# Mutating a minibinder against a CDP-glycerol glycerophosphotransferase family protein

The target is a CDP-glycerol glycerophosphotransferase family protein from Bacilli, possibly a single domain of it.

Target sequence: SRMPVKRKTVIFESFNGKQYSCNPRAIYEYMRENHPEYKMYWSVNKQYAAPFDEKGIPYINRLSLKWLFAMARAEYWVVNSRLPLWIPKP

Starting binder sequence: QRLLVRYDIRLYDQDGKLISETRLTQTVPARPDEDPDNWLTIAKRIGDKNYYVTFDFEPDGDTPRVPPNRGDRLDRAIEKLEKKLPLPN

Backbone model:
Amino acid sequence: SRMPVKRKTVIFESFNGKQYSCNPRAIYEYMRENHPEYKMYWSVNKQYAAPFDEKGIPYINRLSLKWLFAMARAEYWVVNSRLPLWIPKP
Amino acid sequence: QRLLVRYDIRLYDQDGKLISETRLTQTVPARPDEDPDNWLTIAKRIGDKNYYVTFDFEPDGDTPRVPPNRGDRLDRAIEKLEKKLPLPN
Repeated sequence: SRMPVKRKTVIFESFNGKQYSCNPRAIYEYMRENHPEYKMYWSVNKQYAAPFDEKGIPYINRLSLKWLFAMARAEYWVVNSRLPLWIPKP
Repeated sequence: QRLLVRYDIRLYDQDGKLISETRLTQTVPARPDEDPDNWLTIAKRIGDKNYYVTFDFEPDGDTPRVPPNRGDRLDRAIEKLEKKLPLPN
């Protein structure tokens, strides 16, 4: 991708978008309190979005067109996958 | 109770080549009821490339799972990436 990077934009994802959990949740909640200048949202499989809707957590649906553009523009990703080489390369 | 844990912190380029590795030892409170996931990857786009910092917990012997260090992991990853890699203007 050649889209410009959107500074201080972070995408979080746990367990391939199936949960609001674990290390990414802990970091997200810390950053939400202490670094409000960051724009943060979660990458979520739409079949598992109900907990995000219930808690009011900002998210985008994985594999949507909006998701593809967001992944191409994000500056940071915070995930609990071991080797996330699937994150789009420029 | 406090536990001694070891974290392996690794920096990779976007082709998966290891650039650097650091082992940190930290004493943390025991939290046996926390989520079993002990892996974290933080990626940053720098210019036209992505770089990856991974945190892997290695318990000492039969030590229970160690909860993640909340507070500063994104900040630590940013610092490590910015100190180790040139930034585009």

Every structure and binding outcome described here is a computational prediction, not a measurement.

## R45L and G71S

Binder Arg45, on strand 3, lies against target Val5, Trp77 and Pro90 and hydrogen-bonds to the backbone of target Ala72 and Glu75. Binder Gly71, in a loop, only grazes target Tyr30.

With R45L and G71S, the design is predicted to fall far below the starting binder, which stays in place. No reliable binding mode emerges. Leucine has no side-chain hydrogen-bond donor and serine restricts a flexible loop, so either could be responsible.

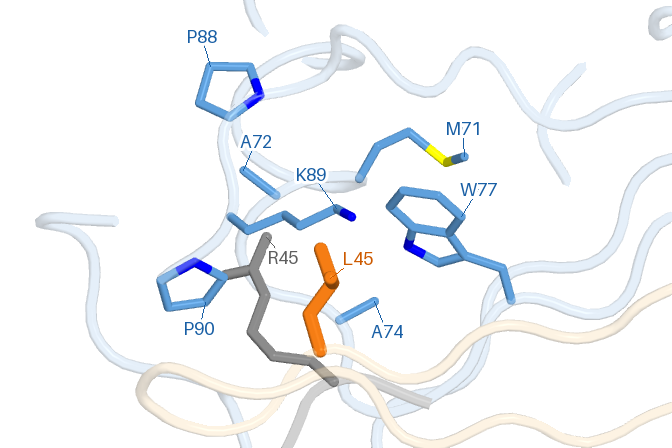
R45L near target Ala72, Trp77 and Pro90, with the old side chain gray, the new one orange and target residues blue. Dashes in these pictures mark polar contacts in a single prediction; the description keeps to bonds found in a majority of the models.

## Y52R and R70Y

Binder Tyr52, on strand 4, rests on target Pro84, while binder Arg70, in a loop, has no consistent partner.

Once Y52R and R70Y are introduced, the predicted interaction weakens sharply, and both are dropped. The binder cannot be placed with confidence. Losing an aromatic ring against proline may matter, but the two effects are not separated.

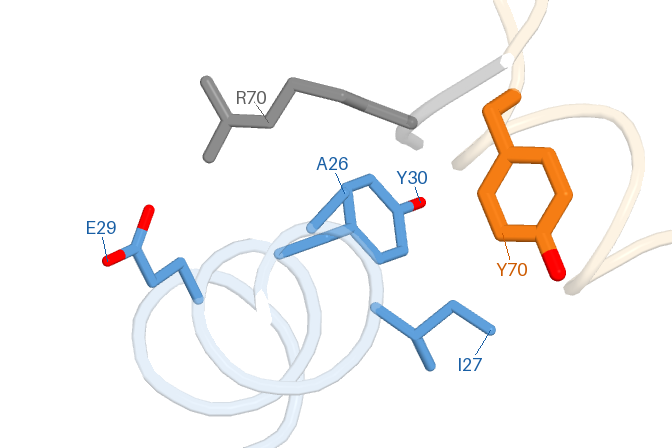
R70Y with target Ala26, Ile27, Glu29 and Tyr30.

## W39K and K44Y

Both positions are on binder strand 3. Trp39 covers target Ser81 and Arg82 and hydrogen-bonds to the Ser81 backbone. Binder Lys44 touches target Glu75 and Tyr76, hydrogen-bonding to the latter.

W39K with K44Y is destabilizing for predicted binding and is not kept. Binder Lys39 merely brushes target Asn80, and binder Tyr44 meets target Tyr76 without the hydrogen bond. Binder Thr41 also loses its hold on target Ser81 and Pro84. New contacts from binder Glu34 and Asp35 apparently cannot offset the loosened strand.

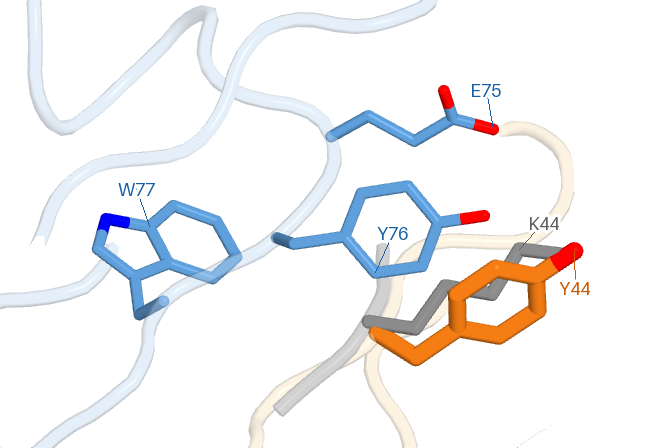
K44Y beside target Glu75, Tyr76 and Trp77.

## D48L and K49I

Binder Asp48, in the turn before strand 4, contacts target Pro90, which binder Lys49 only just reaches.

D48L and K49I are expected to weaken binding severely, and both are discarded. The complex has no dependable arrangement. Two hydrophobic residues may suit this turn poorly, though that is inference from general chemistry.

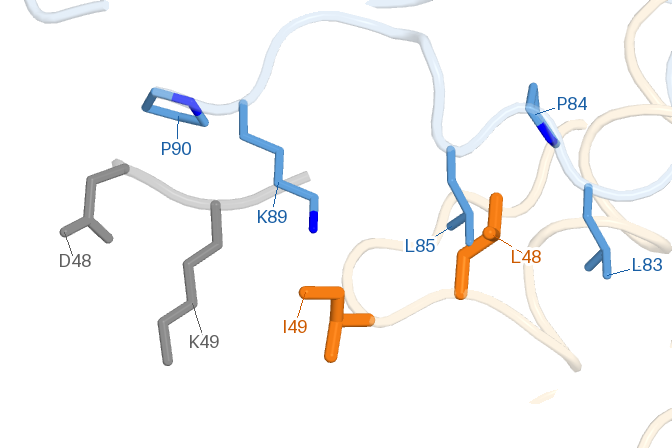
D48L and K49I laid onto the earlier design's pose, near target Pro84, Lys89 and Pro90.

## T41Q and R45F

Binder Thr41 pairs backbone to backbone with target Val79, touches Val79 and Pro84, and hydrogen-bonds to the target's Ser81 backbone. Binder Arg45 holds the strand's far end against target Val5, Trp77 and Pro90.

The T41Q and R45F design greatly underperforms the starting binder in prediction and is set aside. No convincing complex forms. Removing a strand-favoring threonine and a polar anchor together may disrupt pairing with the target's strand.

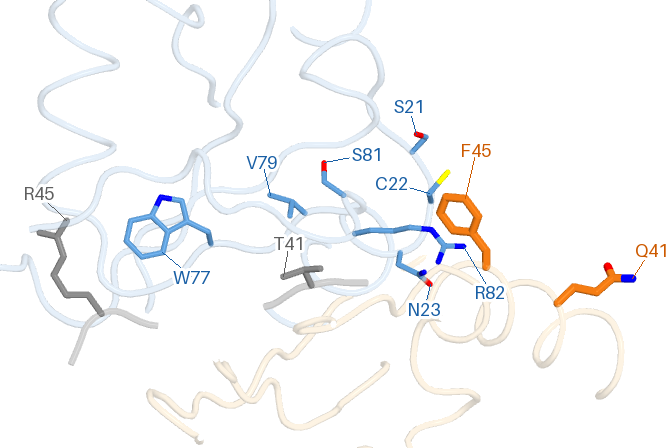
T41Q and R45F laid onto the earlier design's pose, near target Trp77, Val79 and Ser81.

## L40E and R45Q

Binder Leu40 nestles against Asn23 and Ile27 of a target helix, and binder Arg45 bonds to the target backbone at Ala72 and Glu75.

With L40E and R45Q introduced, the modelled interaction becomes far weaker, so neither is retained. The binder's placement is uncertain. A carboxylate beside target Ile27 is a plausible cost, although the glutamine's share is unknown.

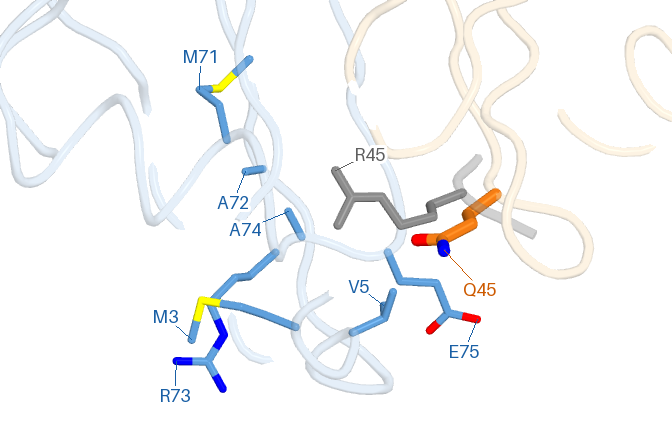
R45Q near target Val5, Ala72 and Glu75.

## I42M

Binder Ile42, midway along strand 3, sits against target Val78.

I42M is destabilizing for computed binding, and isoleucine stays. Methionine still reaches target Val78, so the contacts do not explain the loss. Isoleucine's rigid, beta-branched shape may support the strand better.

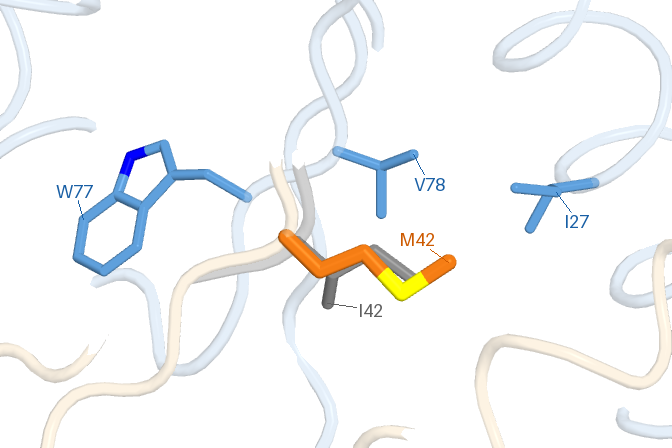
I42M with target Ile27, Trp77 and Val78.

## L81F

Binder Leu81, on helix 1, makes no lasting contact with the target.

L81F is expected to improve binding, and this becomes the best design so far. Phenylalanine reaches target Tyr76, probably because its larger ring spans a gap that leucine leaves open. Binder Asn69 also gains contacts with target Cys22 and Asn23, and binder Asp72 with target Tyr30.

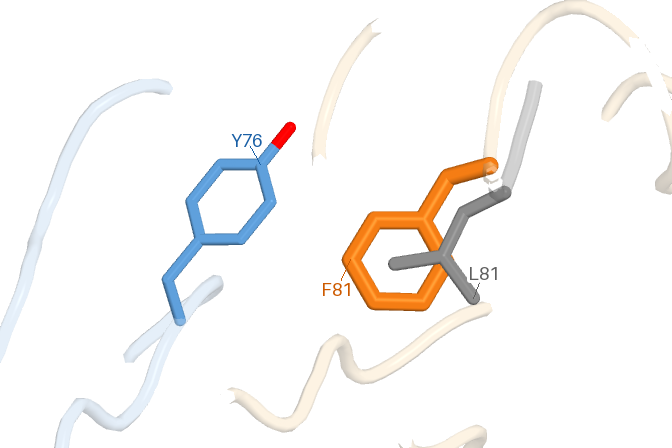
L81F beside target Tyr76.

## Y52L

Binder Tyr52 touched target Pro84 at the start but has no persistent partner in the best design so far.

The Y52L design is predicted to fall well short of that design and is rejected. It yields no trustworthy binding mode. Direct contacts do not account for this; the ring may support the binder's own sheet, which would also fit the result with Y52R.

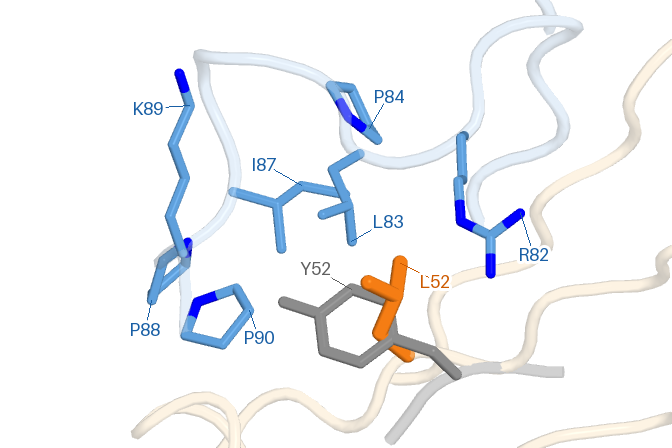
Y52L near target Pro84, Ile87 and Pro88.

## I42F and G71Y

Binder Ile42 meets target Val78, and binder Gly71 skims target Ala26, Ile27 and Tyr30.

Once I42F and G71Y are introduced, the predicted interaction weakens markedly, and the L81F design stands. Binder Phe42 touches target Ile27 as well as Val78, while binder Tyr71 finds no stable partner. Despite some gains elsewhere, binder Asn69 loses its hydrogen bond to target Asn23, and binder Asp72 leaves target Tyr30. Added bulk at either site may displace this loop.

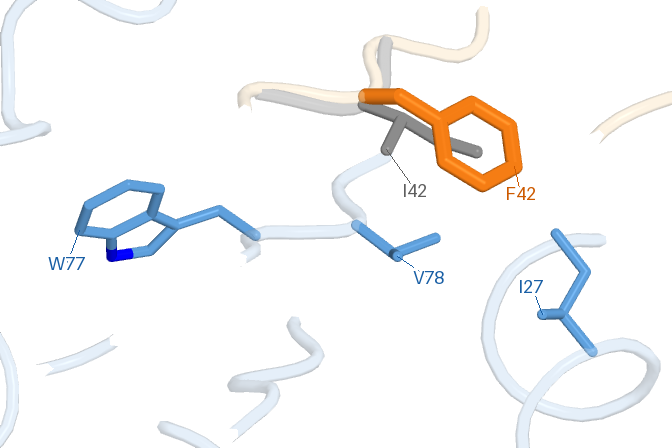
I42F with target Ile27, Trp77 and Val78.

## R73A and L74F

On binder helix 1, Arg73 lies against target Ile27, and Leu74 sits among target Val10, Ile27, Met31 and Tyr76.

R73A with L74F is stabilizing for predicted binding, and both join L81F in the best design so far. Binder Ala73 still touches target Ile27, while binder Phe74 contacts target Met31, Tyr38, Tyr76 and Val78. The ring may fill this hydrophobic pocket better, though neither mutation is tested alone. Binder Arg31 and Glu34 gain target contacts as Asn69 loses its own.

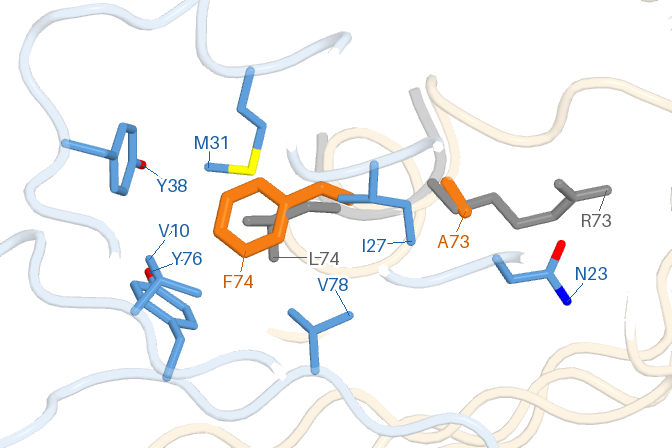
R73A and L74F among target Ile27, Met31, Tyr38, Tyr76 and Val78.

## F81A

Binder Phe81 leans on target Tyr76.

F81A is expected to weaken binding, so phenylalanine remains. Alanine does not reach the tyrosine, and binder Phe74 and Lys44 lose contact with target Val78 and Glu75, respectively. The ring at 81 seems to help seat its neighbors too.

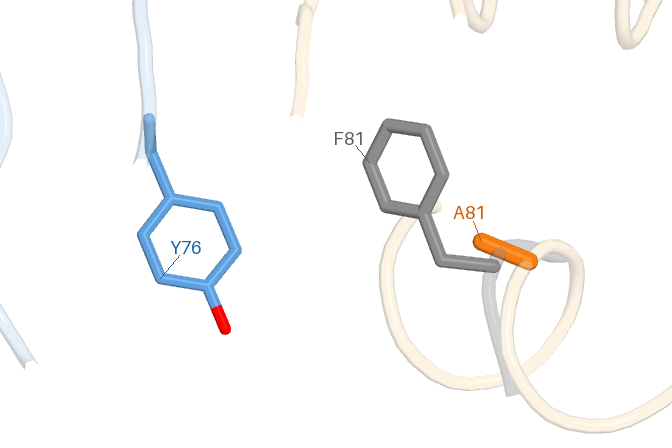
F81A beside target Tyr76.

## G16W

Binder Gly16 is in a loop with no regular target contact.

The G16W design roughly matches the best design so far in prediction and is not adopted. Tryptophan lies on target Leu83 and Pro84, but binder Tyr52 loses target Ile87 and binder Asp48 loses target Arg2. The gains and losses may simply cancel.

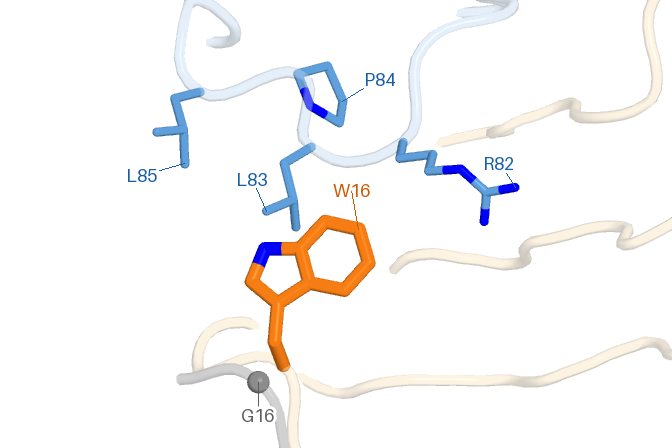
G16W near target Arg82, Leu83 and Pro84.

## D37S and I78P

Binder Asp37, in the loop before strand 3, hydrogen-bonds to target Asn23 and Asn80. Binder Ile78, on helix 1, contacts target Tyr76.

With D37S and I78P introduced, the computed interaction weakens greatly, and both are dropped. Binder Ser37 touches target Phe15 but lacks the hydrogen bonds. Binder Pro78 leaves target Tyr76, and binder Phe74 loses target Val78. Proline probably distorts the helix, but the lost polar bonds could matter as much.

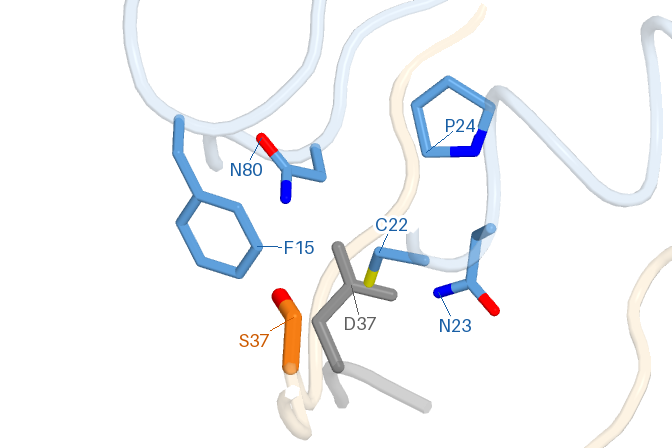
D37S near target Phe15, Asn23 and Asn80.

## D35Y and R45Q

Binder Asp35, in a loop, scarcely reaches target Cys22. Binder Arg45 contacts target Val5 and the Ala72 and Glu75 backbone, and sits near the like-charged target Arg2.

D35Y with R45Q is about neutral for predicted binding and is not carried forward. Binder Tyr35 meets target Phe15 and Gln19. Binder Gln45 keeps arginine's contacts, adds a hydrogen bond to the target's Ala74 backbone and removes the charge pairing. Arginine thus appears replaceable here, which casts suspicion on L40E in the earlier pair, although the backgrounds differ.

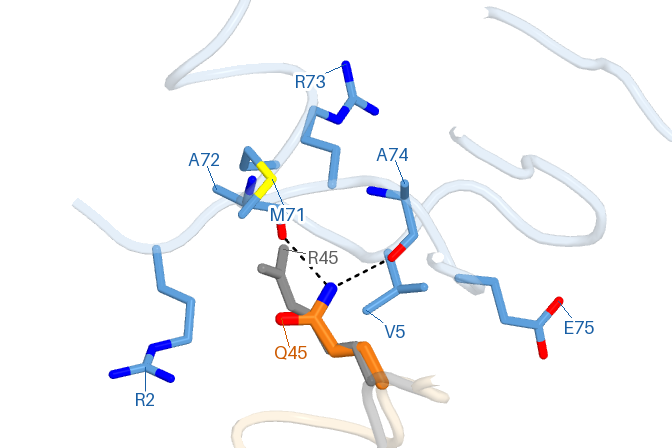
R45Q with target Arg2, Val5, Ala72, Ala74 and Glu75.

## D62K and F81L

Binder Asp62, in a loop, makes no sustained target contact, while binder Phe81 rests on target Tyr76.

D62K and F81L are expected to weaken binding and are not kept. Neither new residue holds the target, and binder Arg31 and Glu34 lose their contacts. Leucine again misses target Tyr76, a likely cause, though the charge reversal may contribute.

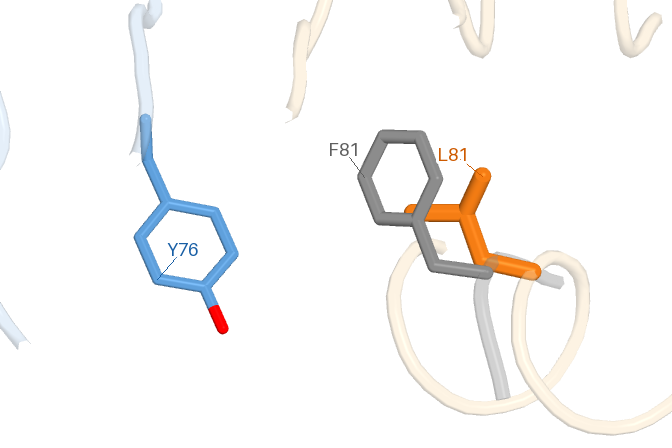
F81L beside target Tyr76.

## D72E and F81R

Binder Asp72, just before helix 1, touches target Tyr30, and binder Phe81 touches target Tyr76.

The D72E and F81R design is predicted to underperform the best design so far by a wide margin and is discarded. No credible pose is found. A charged, flexible arginine may substitute poorly for the ring, but the longer acid at 72 cannot be cleared.

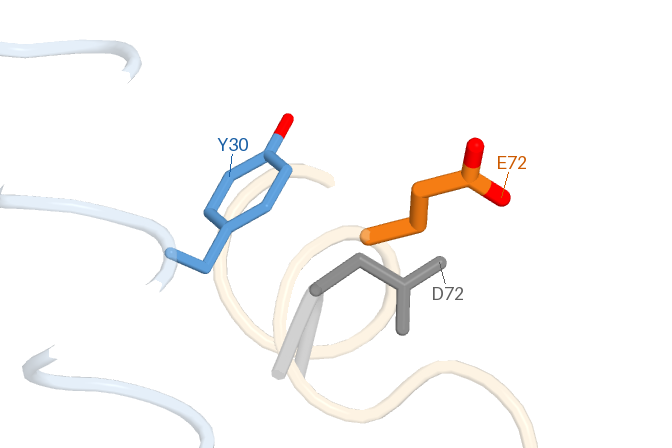
D72E beside target Tyr30.

## E34A and A43R

Binder Glu34, in a loop, contacts target Ser21 and Cys22, hydrogen-bonding to the latter's backbone. Binder Ala43, on strand 3, rests on target Trp77 and pairs with its backbone.

Once E34A and A43R are introduced, the predicted interaction strengthens, and both are kept. Binder Ala34 gives up the loop contacts. Binder Arg43 preserves those with target Trp77 and adds hydrogen bonds to the target's Ala74 and Glu75 backbone, while binder Arg45 no longer sits close to target Arg2. The added bonds plausibly secure the strand, although neither mutation is isolated.

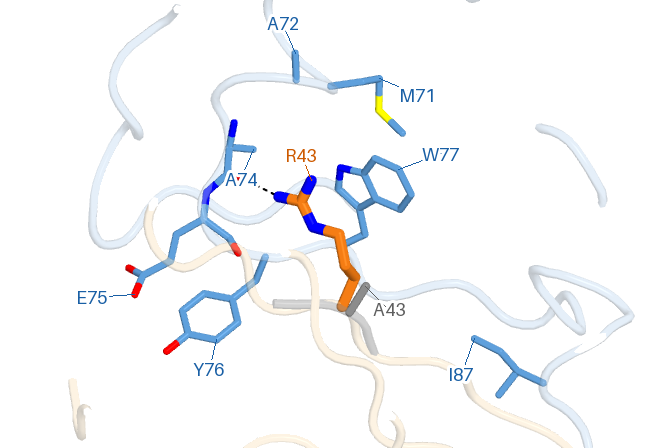
A43R with target Ala74, Glu75 and Trp77.

## The resulting design

The best design overall carries E34A, A43R, R73A, L74F and L81F. It is predicted to bind far better than the starting binder, with a confidently modelled interface.

Final binder sequence: QRLLVRYDIRLYDQDGKLISETRLTQTVPARPDADPDNWLTIRKRIGDKNYYVTFDFEPDGDTPRVPPNRGDAFDRAIEKFEKKLPLPN

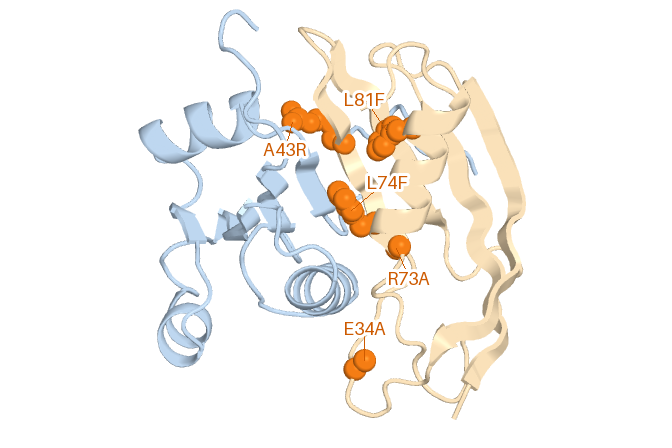
The whole final complex, with the target pale blue, the binder pale orange and side chains that differ from the start as orange spheres.

## What the target wants from a binder

The predictions favor a binder strand whose residues 41, 43 and 45 pair with the backbone of target Val79, Trp77 and Glu75. Long hydrogen-bond donors suit positions 43 and 45: arginine at the first, and arginine or possibly glutamine at the second. Isoleucine is preferred at 42, against target Val78. Binder Asp37, Trp39, Leu40, Thr41 and Lys44 are worth retaining, although each was changed only in a pair.

They also favor a helix that covers the hydrophobic surface around target Tyr76. Phenylalanine at binder position 81 has the clearest support. Phenylalanine at 74, alongside Ala73, occupies the pocket by target Met31, Tyr38 and Val78, and binder Ile78 adds further contact with target Tyr76.

The modelled results argue against replacing binder Tyr52 or shrinking Phe81. Paired mutations suggest, less firmly, avoiding charge at binder positions 40 and 81, hydrophobic residues at 45, 48 and 49, proline in the helix, and replacement of Gly71. Extra contacts from binder loop positions 16 and 35 come with no clear predicted gain.